Biochemist: The site on this bacterial FMN-dependent NADH:quinone oxidoreductase mixes positive charges, greasy side chains and exposed loop backbone. How does a 74-residue minibinder satisfy all three on one surface?

The target sequence: MKLLYVKGSPRGDRARTAKVAAAFLDAYREKHPHAEIEELDLWQAALPEFDGDRAAAKLSFFGDDAMNGAQKTAWDEIVEITSHFKNADDFLFTVPMWNNGIPYRLKLYIDIISQPGLTFGFEPTKGAFGLLKNKRATAIYSSGIYARGMPKSFGTDHHSTFFNDWLDFIGIEDVSSVRYQPNMLTDDPEGVLREAIDAAKAAAIR

The starting binder: MRQFSPAEAREIVRQFAFVLDELGVELEDVTDEELDRLAVLLPQGVTEDNLDEEDLREFWAIVRRAQARRRARQ

Computed backbone of the complex, before any changes:
């Protein structure tokens, strides 16, 4: 069993979400003492830009166009990164809210690994469907002032709605959401953190 | 060394007054040094969850000191 811990926060191990993730990982290691755990810091990883050659390589899946040398190299790189993702059985994501959405490095990673024939497919009469099977994910959602039930002037949740939908799109249907929100706009910051930690531990042992 | 003049810091922090109001913090209870720090911390934490643990600890320490000063003068 392999868990991939994907770090969406640019602050790495210094992020408060790292404390919540650490609580998940501690409980996870107790439940699964033989599991392999790999960390992926999206802000330190060598992620290629999703440029024209990589977009062209993706489109050739739907057409008869032959790939040139640059497109072939771009495609091989995408396949390698996507295969690394697919080799995990379980996922932990930290997903801080950035301008109501997700951080751009996390979106870049999504664009790299969301590939026809690898993570999703198409049927003419059914549309898109996910190709991943028997995988689980836990997503730790965090924000400074946004929290569920707040008026729109305090933010709109486009980060968890988008990210959960994307997981479902690629076939990951067993998803647990852990909320560490709000982490600034609170008169009880230790309580908000403890609730997030407790939820993370519960998610880890499910 | 401060990043902003006191006037600049006040203007930046005023943009986020709703956060301070919700926390019961009045600017008269914040020192100039603390105001300079809030002018850095609030933009990073409000629209982007991009504060690390030390930044958040500093933010809450500033808030708690301001709250205590308010209580002392009431």
């Amino acid at each position: 069993m392999k868990l991939l811990y994907v770090k969406g926060s640019p602050r790495g191990d210094r992020a408060r979400t790292a404390k919540v993730a650490a609580a998940f990982l501690d409980a996870y290691r107790e439940k699964h003492p033989h599991a392999e755990i790999e960390e992926l810091d999206l802000w330190q990883a060598a992620l290629p830009e999703f440029d024209g050659d990589r977009a062209a390589a993706k489109l050739s899946f739907f057409g008869d166009d032959a790939m040139n040398g640059a497109q072939k190299t771009a495609w091989d790189e995408i396949v390698e990164i996507t295969s690394h993702f697919k080799n995990a059985d379980d996922f932990l994501f930290t997903v801080p809210m950035w301008n109501n959405g997700i951080p751009y490095r996390l979106k870049l990673y999504i664009d790299i690994i969301s590939q026809p024939g690898l993570t999703f497919g198409f049927e003419p009469t059914k549309g898109a469907f996910g190709l991943l099977k028997n995988k689980r994910a836990t997503a730790i959602y965090s924000s400074g002032i946004y929290a569920r039930g707040m008026p729109k002037s305090f933010g709109t949740d486009h980060h968890s709605t988008f990210f959960n939908d994307w997981l479902d799109f690629i076939g990951i249907e067993d998803v647990s959401s852990v909320r560490y929100q709000p982490n600034m706009l609170t008169d009880d910051p230790e309580g908000v953190l403890r609730e997030a930690i407790d939820a993370a531990k519960a998610a880890a042992i499910r | 060394m401060r990043q902003f003049s006191p006037a600049e810091a006040r203007e930046i922090v005023r943009q986020f007054a709703f956060v301070l109001d919700e926390l019961g913090v009045e600017l008269e209870d914040v020192t100039d040094e603390e105001l300079d720090r809030l002018a850095v911390l609030l933009p990073q934490g409000v629209t982007e969850d991009n504060l690390d643990e030390e930044d958040l600890r500093e933010f809450w320490a500033i808030v708690r000191r301001a709250q205590a000063r308010r209580r002392a003068r009431q």

Structural biologist: It has to cover the nonpolar parts while finding partners for the polar groups it takes out of water. All the structures and effects on binding here come from computation, not measurement.

Biochemist: With the starting binder as the current lead, what does Glu53→Tyr do?

Structural biologist: Glu53, in the binder's third helix, forms a salt bridge with target Lys19 and a backbone hydrogen bond with target Arg14. Tyrosine is computed to be strongly unfavorable. The variant cannot be placed reliably, but it probably suffers from putting a bulky neutral ring where a carboxylate meets a basic patch.

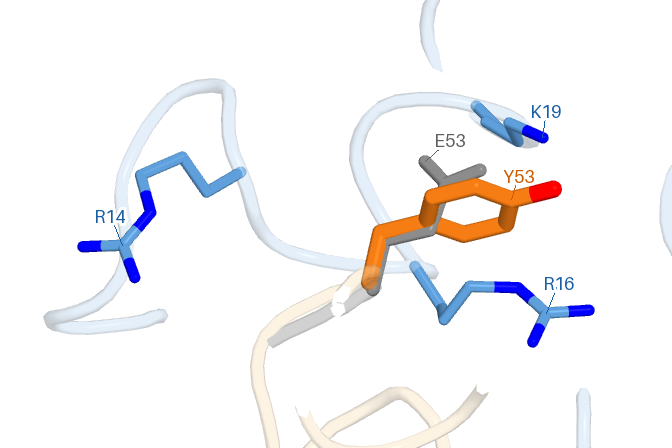
Glu53→Tyr laid onto the earlier pose near target Arg14, Arg16 and Lys19, with the old side chain gray, the new one orange and target residues blue. Each close-up shows one of several predicted models, with close polar atoms joined by dashes; the description keeps to bonds found in a majority of the models.

Biochemist: What about Leu42→Met, in the second helix?

Structural biologist: Leu42 only grazes target Met184, and the mutation is computed to be neutral. Methionine makes the same faint contact, as might be expected of a similarly sized nonpolar residue. Leucine stays.

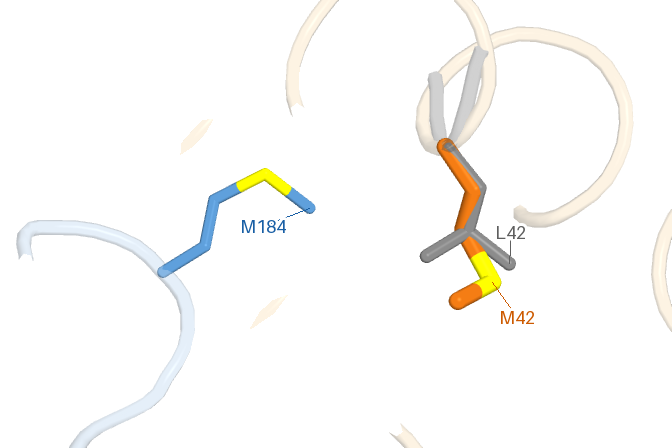
Leu42→Met beside target Met184.

Biochemist: And Val46→Asp, further along that helix?

Structural biologist: Val46 rests against target Ile145. Aspartate there is computed to be unfavorable. No dependable arrangement emerges, though a charge would presumably be costly to bury against isoleucine.

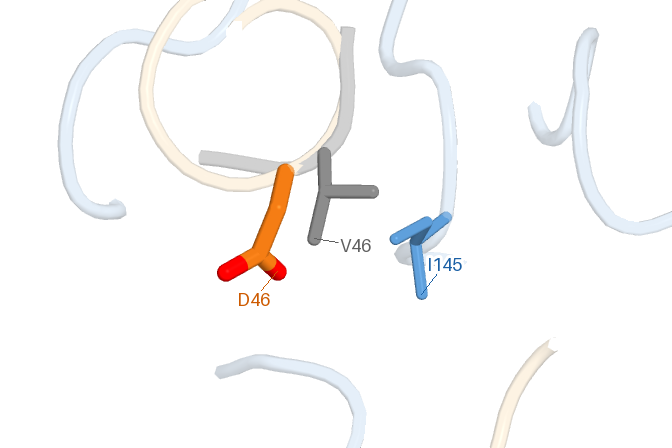
Val46→Asp beside target Ile145.

Biochemist: Next door, how does Gly45→Val fare?

Structural biologist: Gly45 lies just within reach of target Gly144 and Met184. This trial is computed to be highly unfavorable, and the binding geometry becomes uncertain. My inference is that the helix passes too close to the target to fit a branched side chain.

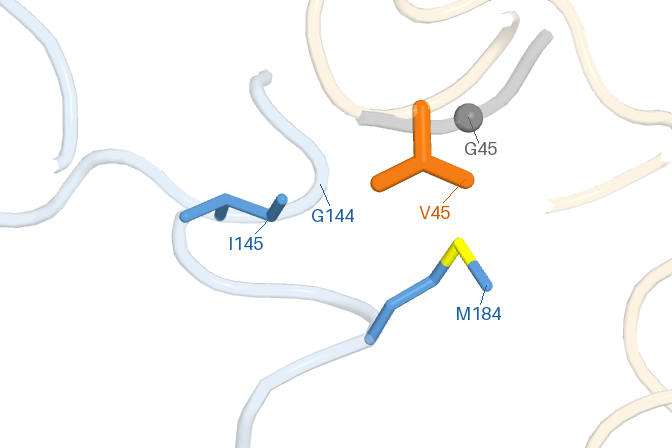
Gly45→Val with target Gly144, Ile145 and Met184.

Biochemist: What happens with Leu42→Thr?

Structural biologist: Replacing the leucine that brushes target Met184 is computed to be unfavorable this time. Threonine actually makes fuller contact with Met184, but binder Glu53 loses its backbone bond to target Arg14. A short, beta-branched polar residue may support the helix less well than leucine or methionine.

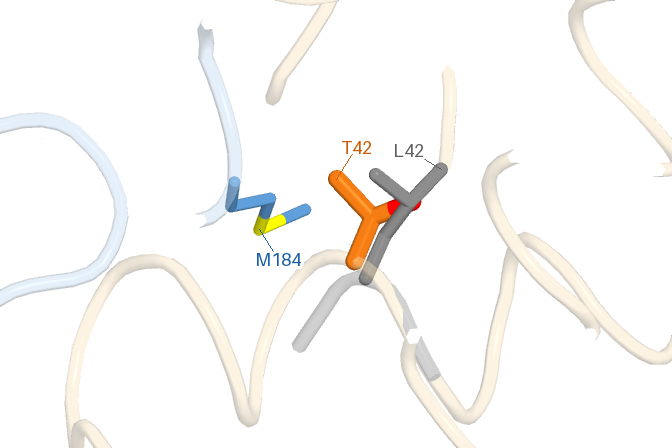
Leu42→Thr beside target Met184.

Biochemist: And Arg64→Phe, in the third helix?

Structural biologist: Arg64 makes a salt bridge with target Glu190. The swap is computed to be unfavorable by a wide margin, with no trustworthy placement. The lost charge pair might matter, or a large aromatic ring might simply suit this position poorly.

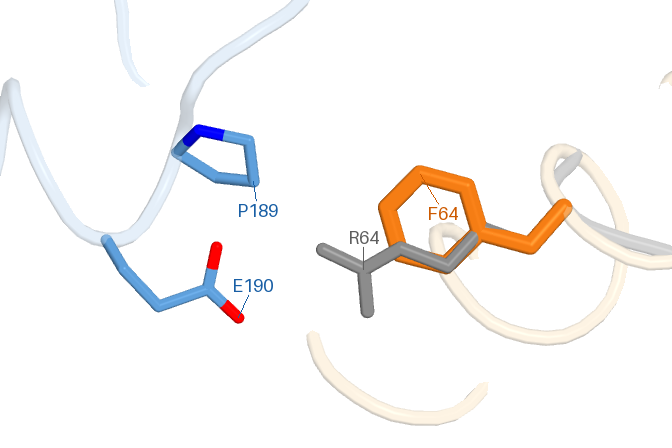
Arg64→Phe laid onto the earlier pose, with target Pro189 and Glu190.

Biochemist: What does the pair Leu42→Met/Phe59→Met give?

Structural biologist: Both original residues meet target Met184, Leu42 lightly and Phe59, from the third helix, more fully. Together the mutations are computed to be unfavorable, and their contacts are unresolved. Since Leu42→Met alone is neutral, suspicion falls on losing the ring at 59, or on the combination.

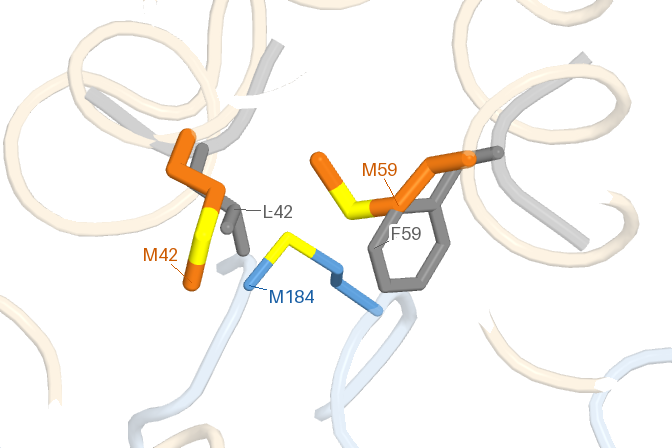
Leu42→Met/Phe59→Met around target Met184.

Biochemist: In the loop between the second and third helices, what about Asp49→Val?

Structural biologist: Asp49 nestles among target Pro96, Ser142 and Ser143, hydrogen bonds to target Ser142 and Asn183, and pairs its backbone with that of target Met97. Valine is computed to be unfavorable. Its position is uncertain, but its side chain cannot hydrogen bond, a likely handicap in this polar pocket.

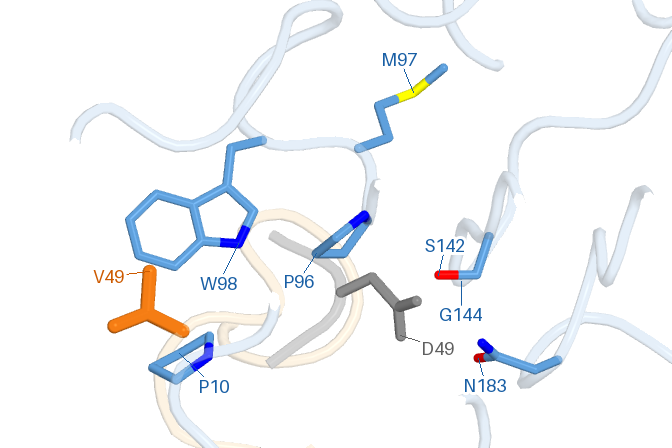
Asp49→Val laid onto the earlier pose, among target residues including Pro96, Met97, Ser142 and Asn183.

Biochemist: How does Glu53→Ala compare with the current lead?

Structural biologist: Removing the carboxylate that pairs with target Lys19 is computed to be unfavorable, though less so than with tyrosine. Again there is no reliable structure. The two results suggest that the charge matters and that bulk adds a further penalty.

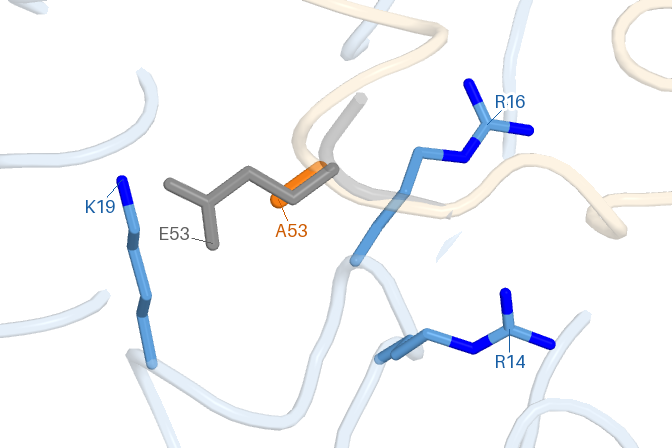
Glu53→Ala near target Arg14, Arg16 and Lys19.

Biochemist: And Val19→Trp, in the first helix?

Structural biologist: Val19 makes glancing contact with target Ile145 and Leu185. Tryptophan is computed to be unfavorable and leaves the complex poorly defined. The neighbors are greasy, but there may be too little room for an indole.

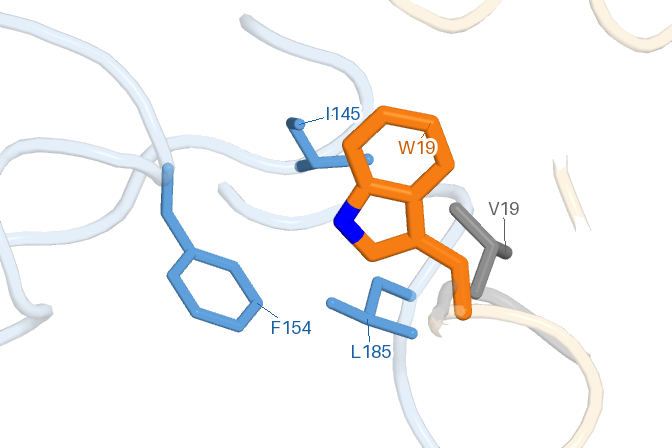
Val19→Trp with target Ile145, Phe154 and Leu185.

Biochemist: What comes of Trp60→His?

Structural biologist: Trp60, in the third helix, leans on target Pro189. Histidine is computed to be favorable, and this variant becomes the current lead. His60 keeps the proline contact, reaches target Met184 and hydrogen bonds to the backbone of target Asn183. Elsewhere, binder Glu48 and Gln67 gain hydrogen bonds to target Asn99 and Asp187, respectively. The smaller polar ring probably fits this target loop more closely.

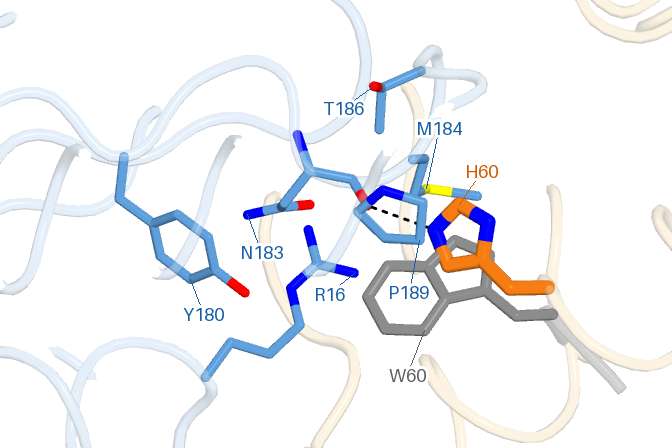
Trp60→His among target residues including Asn183, Met184 and Pro189.

Biochemist: On that background, what does Leu23→Ala do?

Structural biologist: Leu23, in the first helix, lies against target Leu185 and Thr186. Trimming it is computed to be unfavorable. Alanine makes no lasting contact, and although binder Val19 now meets target Leu185, binder Leu56 and Gln67 lose their respective contacts with target Met184 and Asp187. Leucine's reach seems to help seat that whole loop.

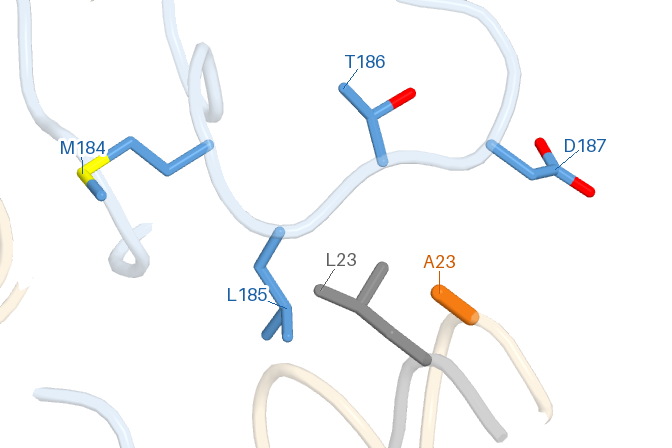
Leu23→Ala beside target Met184, Leu185, Thr186 and Asp187.

Biochemist: And Thr47→Phe/Asp49→Asn, both in the binder's loop?

Structural biologist: Thr47 shares a backbone hydrogen bond with target Asn99, while Asp49 fills its pocket and, in the current lead, forms a salt bridge with target Arg16. The double mutation is computed to be unfavorable. Phe47 hardly reaches Asn99, and Asn49 trades the pocket contacts for hydrogen bonds with target Arg16 and Gly144. Binder Phe18 also leaves target Ile145, and binder Glu48 leaves target Trp98. The loop appears to be unseated, but neither mutation can be blamed alone.

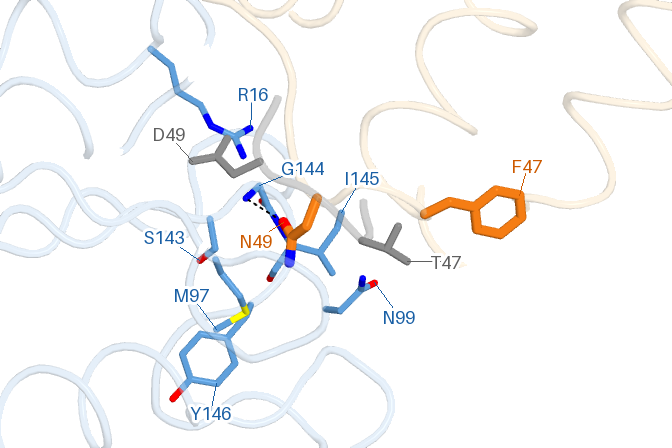
Thr47→Phe/Asp49→Asn among target residues including Arg16, Met97, Asn99 and Gly144.

Biochemist: What about Arg64→Val?

Structural biologist: In the current lead, Arg64 merely skims target Pro189, without its earlier salt bridge. Valine is computed to make no real difference and is not kept. It has no persistent target contact, so there is probably little to lose here. Phenylalanine's earlier penalty could reflect either its ring or the different background.

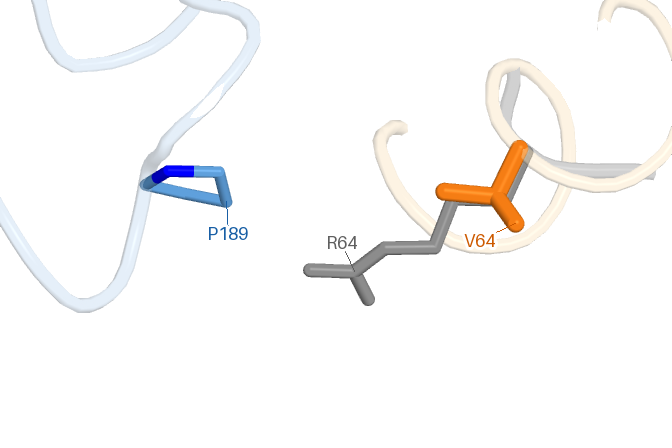
Arg64→Val near target Pro189.

Biochemist: How does Phe59→Tyr turn out?

Structural biologist: Phe59 sits against target Met184. Adding the hydroxyl is computed to be favorable, so Tyr59 joins His60 in the current lead. The ring retains its packing, and a hydrogen bond forms to the backbone of the same methionine, which plausibly explains the gain.

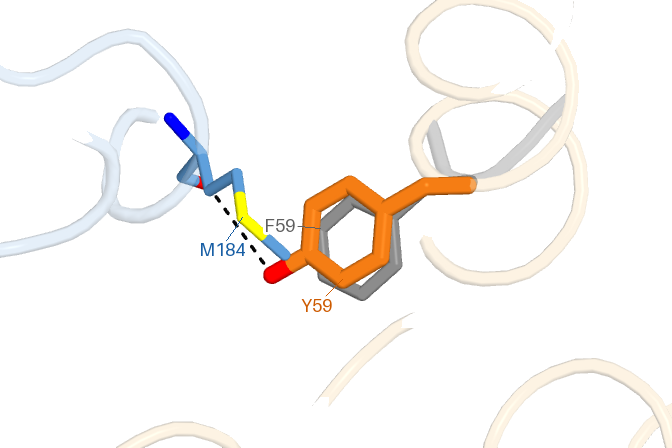
Phe59→Tyr beside target Met184.

Biochemist: And Phe18→Tyr/Glu22→Arg, in the first helix?

Structural biologist: Phe18 covers target Ile145 and Phe154, and Glu22 lies along target Phe154 and Leu185. The pair is computed to be favorable, and both carry forward. Tyr18 and Arg22 keep those contacts, and Arg22 extends to target Met150, although binder Gln44 loses a hydrogen bond to target Arg11. Arginine's long chain may cover more of the nonpolar patch, but this trial cannot apportion the credit.

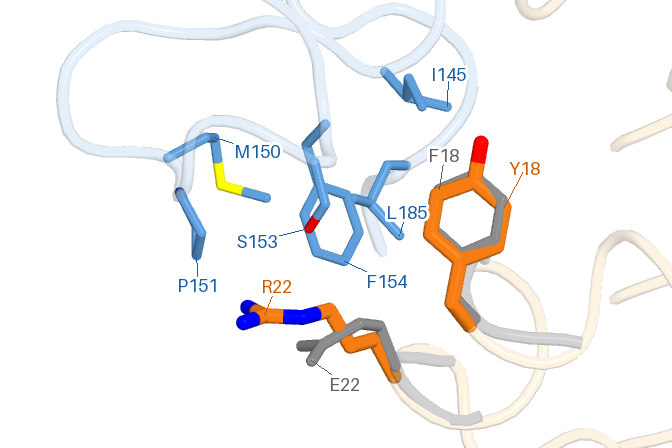
Phe18→Tyr/Glu22→Arg with target residues including Ile145, Met150, Phe154 and Leu185.

Biochemist: What does Glu48→Leu do in the loop?

Structural biologist: Glu48 rests on target Trp98 and hydrogen bonds to target Asn99. Leucine is computed to be favorable and enters the current lead. It keeps the Trp98 contact without the hydrogen bond. Binder Gln44 regains its bond to target Arg11, while binder Asp49 stops packing against target Arg16. A nonpolar side chain probably suits the indole better than a carboxylate that must shed water.

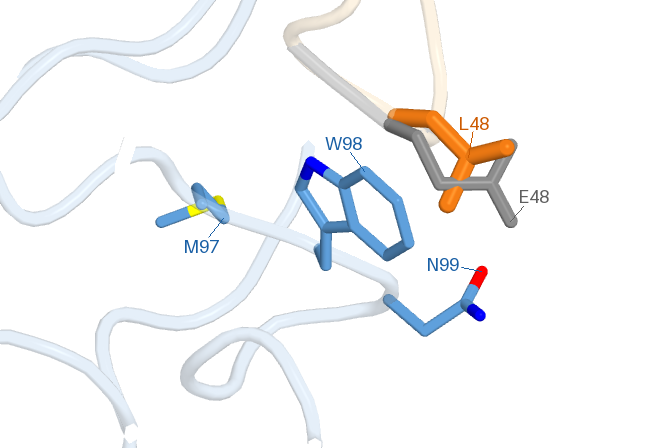
Glu48→Leu beside target Met97, Trp98 and Asn99.

Biochemist: And Glu53→Arg/Arg64→Phe?

Structural biologist: Glu53 still engages target Lys19 and Arg14, and Arg64 is in slight contact with target Pro189. This combination is computed to be strongly unfavorable. Neither new residue holds a stable contact, the binder shifts on the target, and binder Gln44 loses its bond to target Arg11. Repulsion between Arg53 and the target's basic patch is plausible, but Phe64 also fares badly alone in the starting binder, so both may contribute.

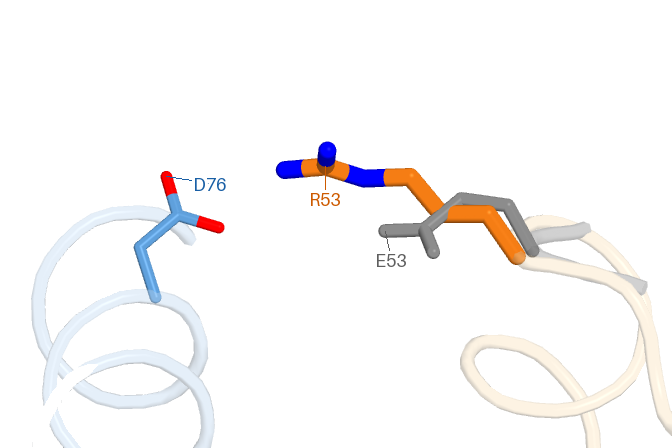
Glu53→Arg with the old binder laid onto the new pose, showing target Asp76.

Biochemist: Which design ranks highest overall?

Structural biologist: The one carrying Phe18→Tyr/Glu22→Arg/Glu48→Leu/Phe59→Tyr/Trp60→His. It is computed to be far more favorable than the start, with a confidently predicted interface.

Its sequence: MRQFSPAEAREIVRQFAYVLDRLGVELEDVTDEELDRLAVLLPQGVTLDNLDEEDLREYHAIVRRAQARRRARQ

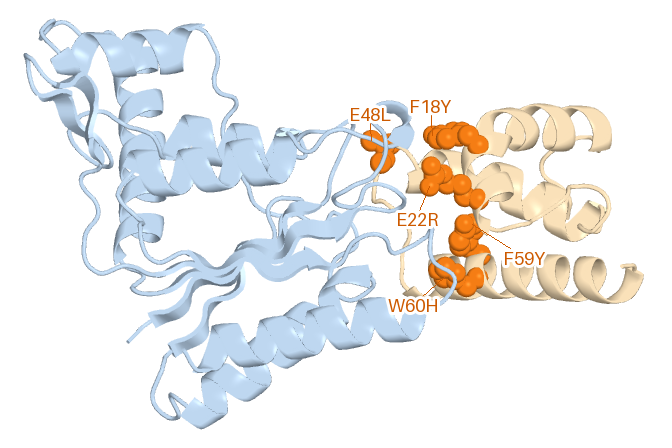
The whole final complex, with the target pale blue, the binder pale orange and side chains that differ from the start as orange spheres.

Biochemist: So what does this target want from a binder?

Structural biologist: The predictions favor two acidic anchors on the binder: Asp49 in the pocket around target Ser142, and Glu53 facing target Lys19. They favor nonpolar side chains where binder Val46 meets target Ile145, Leu48 meets target Trp98, and Leu23 meets target Leu185, with binder Tyr18 and Arg22 together covering target Phe154. Along target Asn183 and Met184, they prefer rings that both pack and hydrogen bond to the backbone, as binder His60 and Tyr59 do.

They disfavor replacing either acidic anchor, putting a negative charge at binder position 46, shortening Leu23, or adding bulk at Gly45 or Val19. Even light contacts allow only some freedom: binder position 42 tolerates methionine but not threonine, and at 64 valine appears harmless while phenylalanine is best avoided.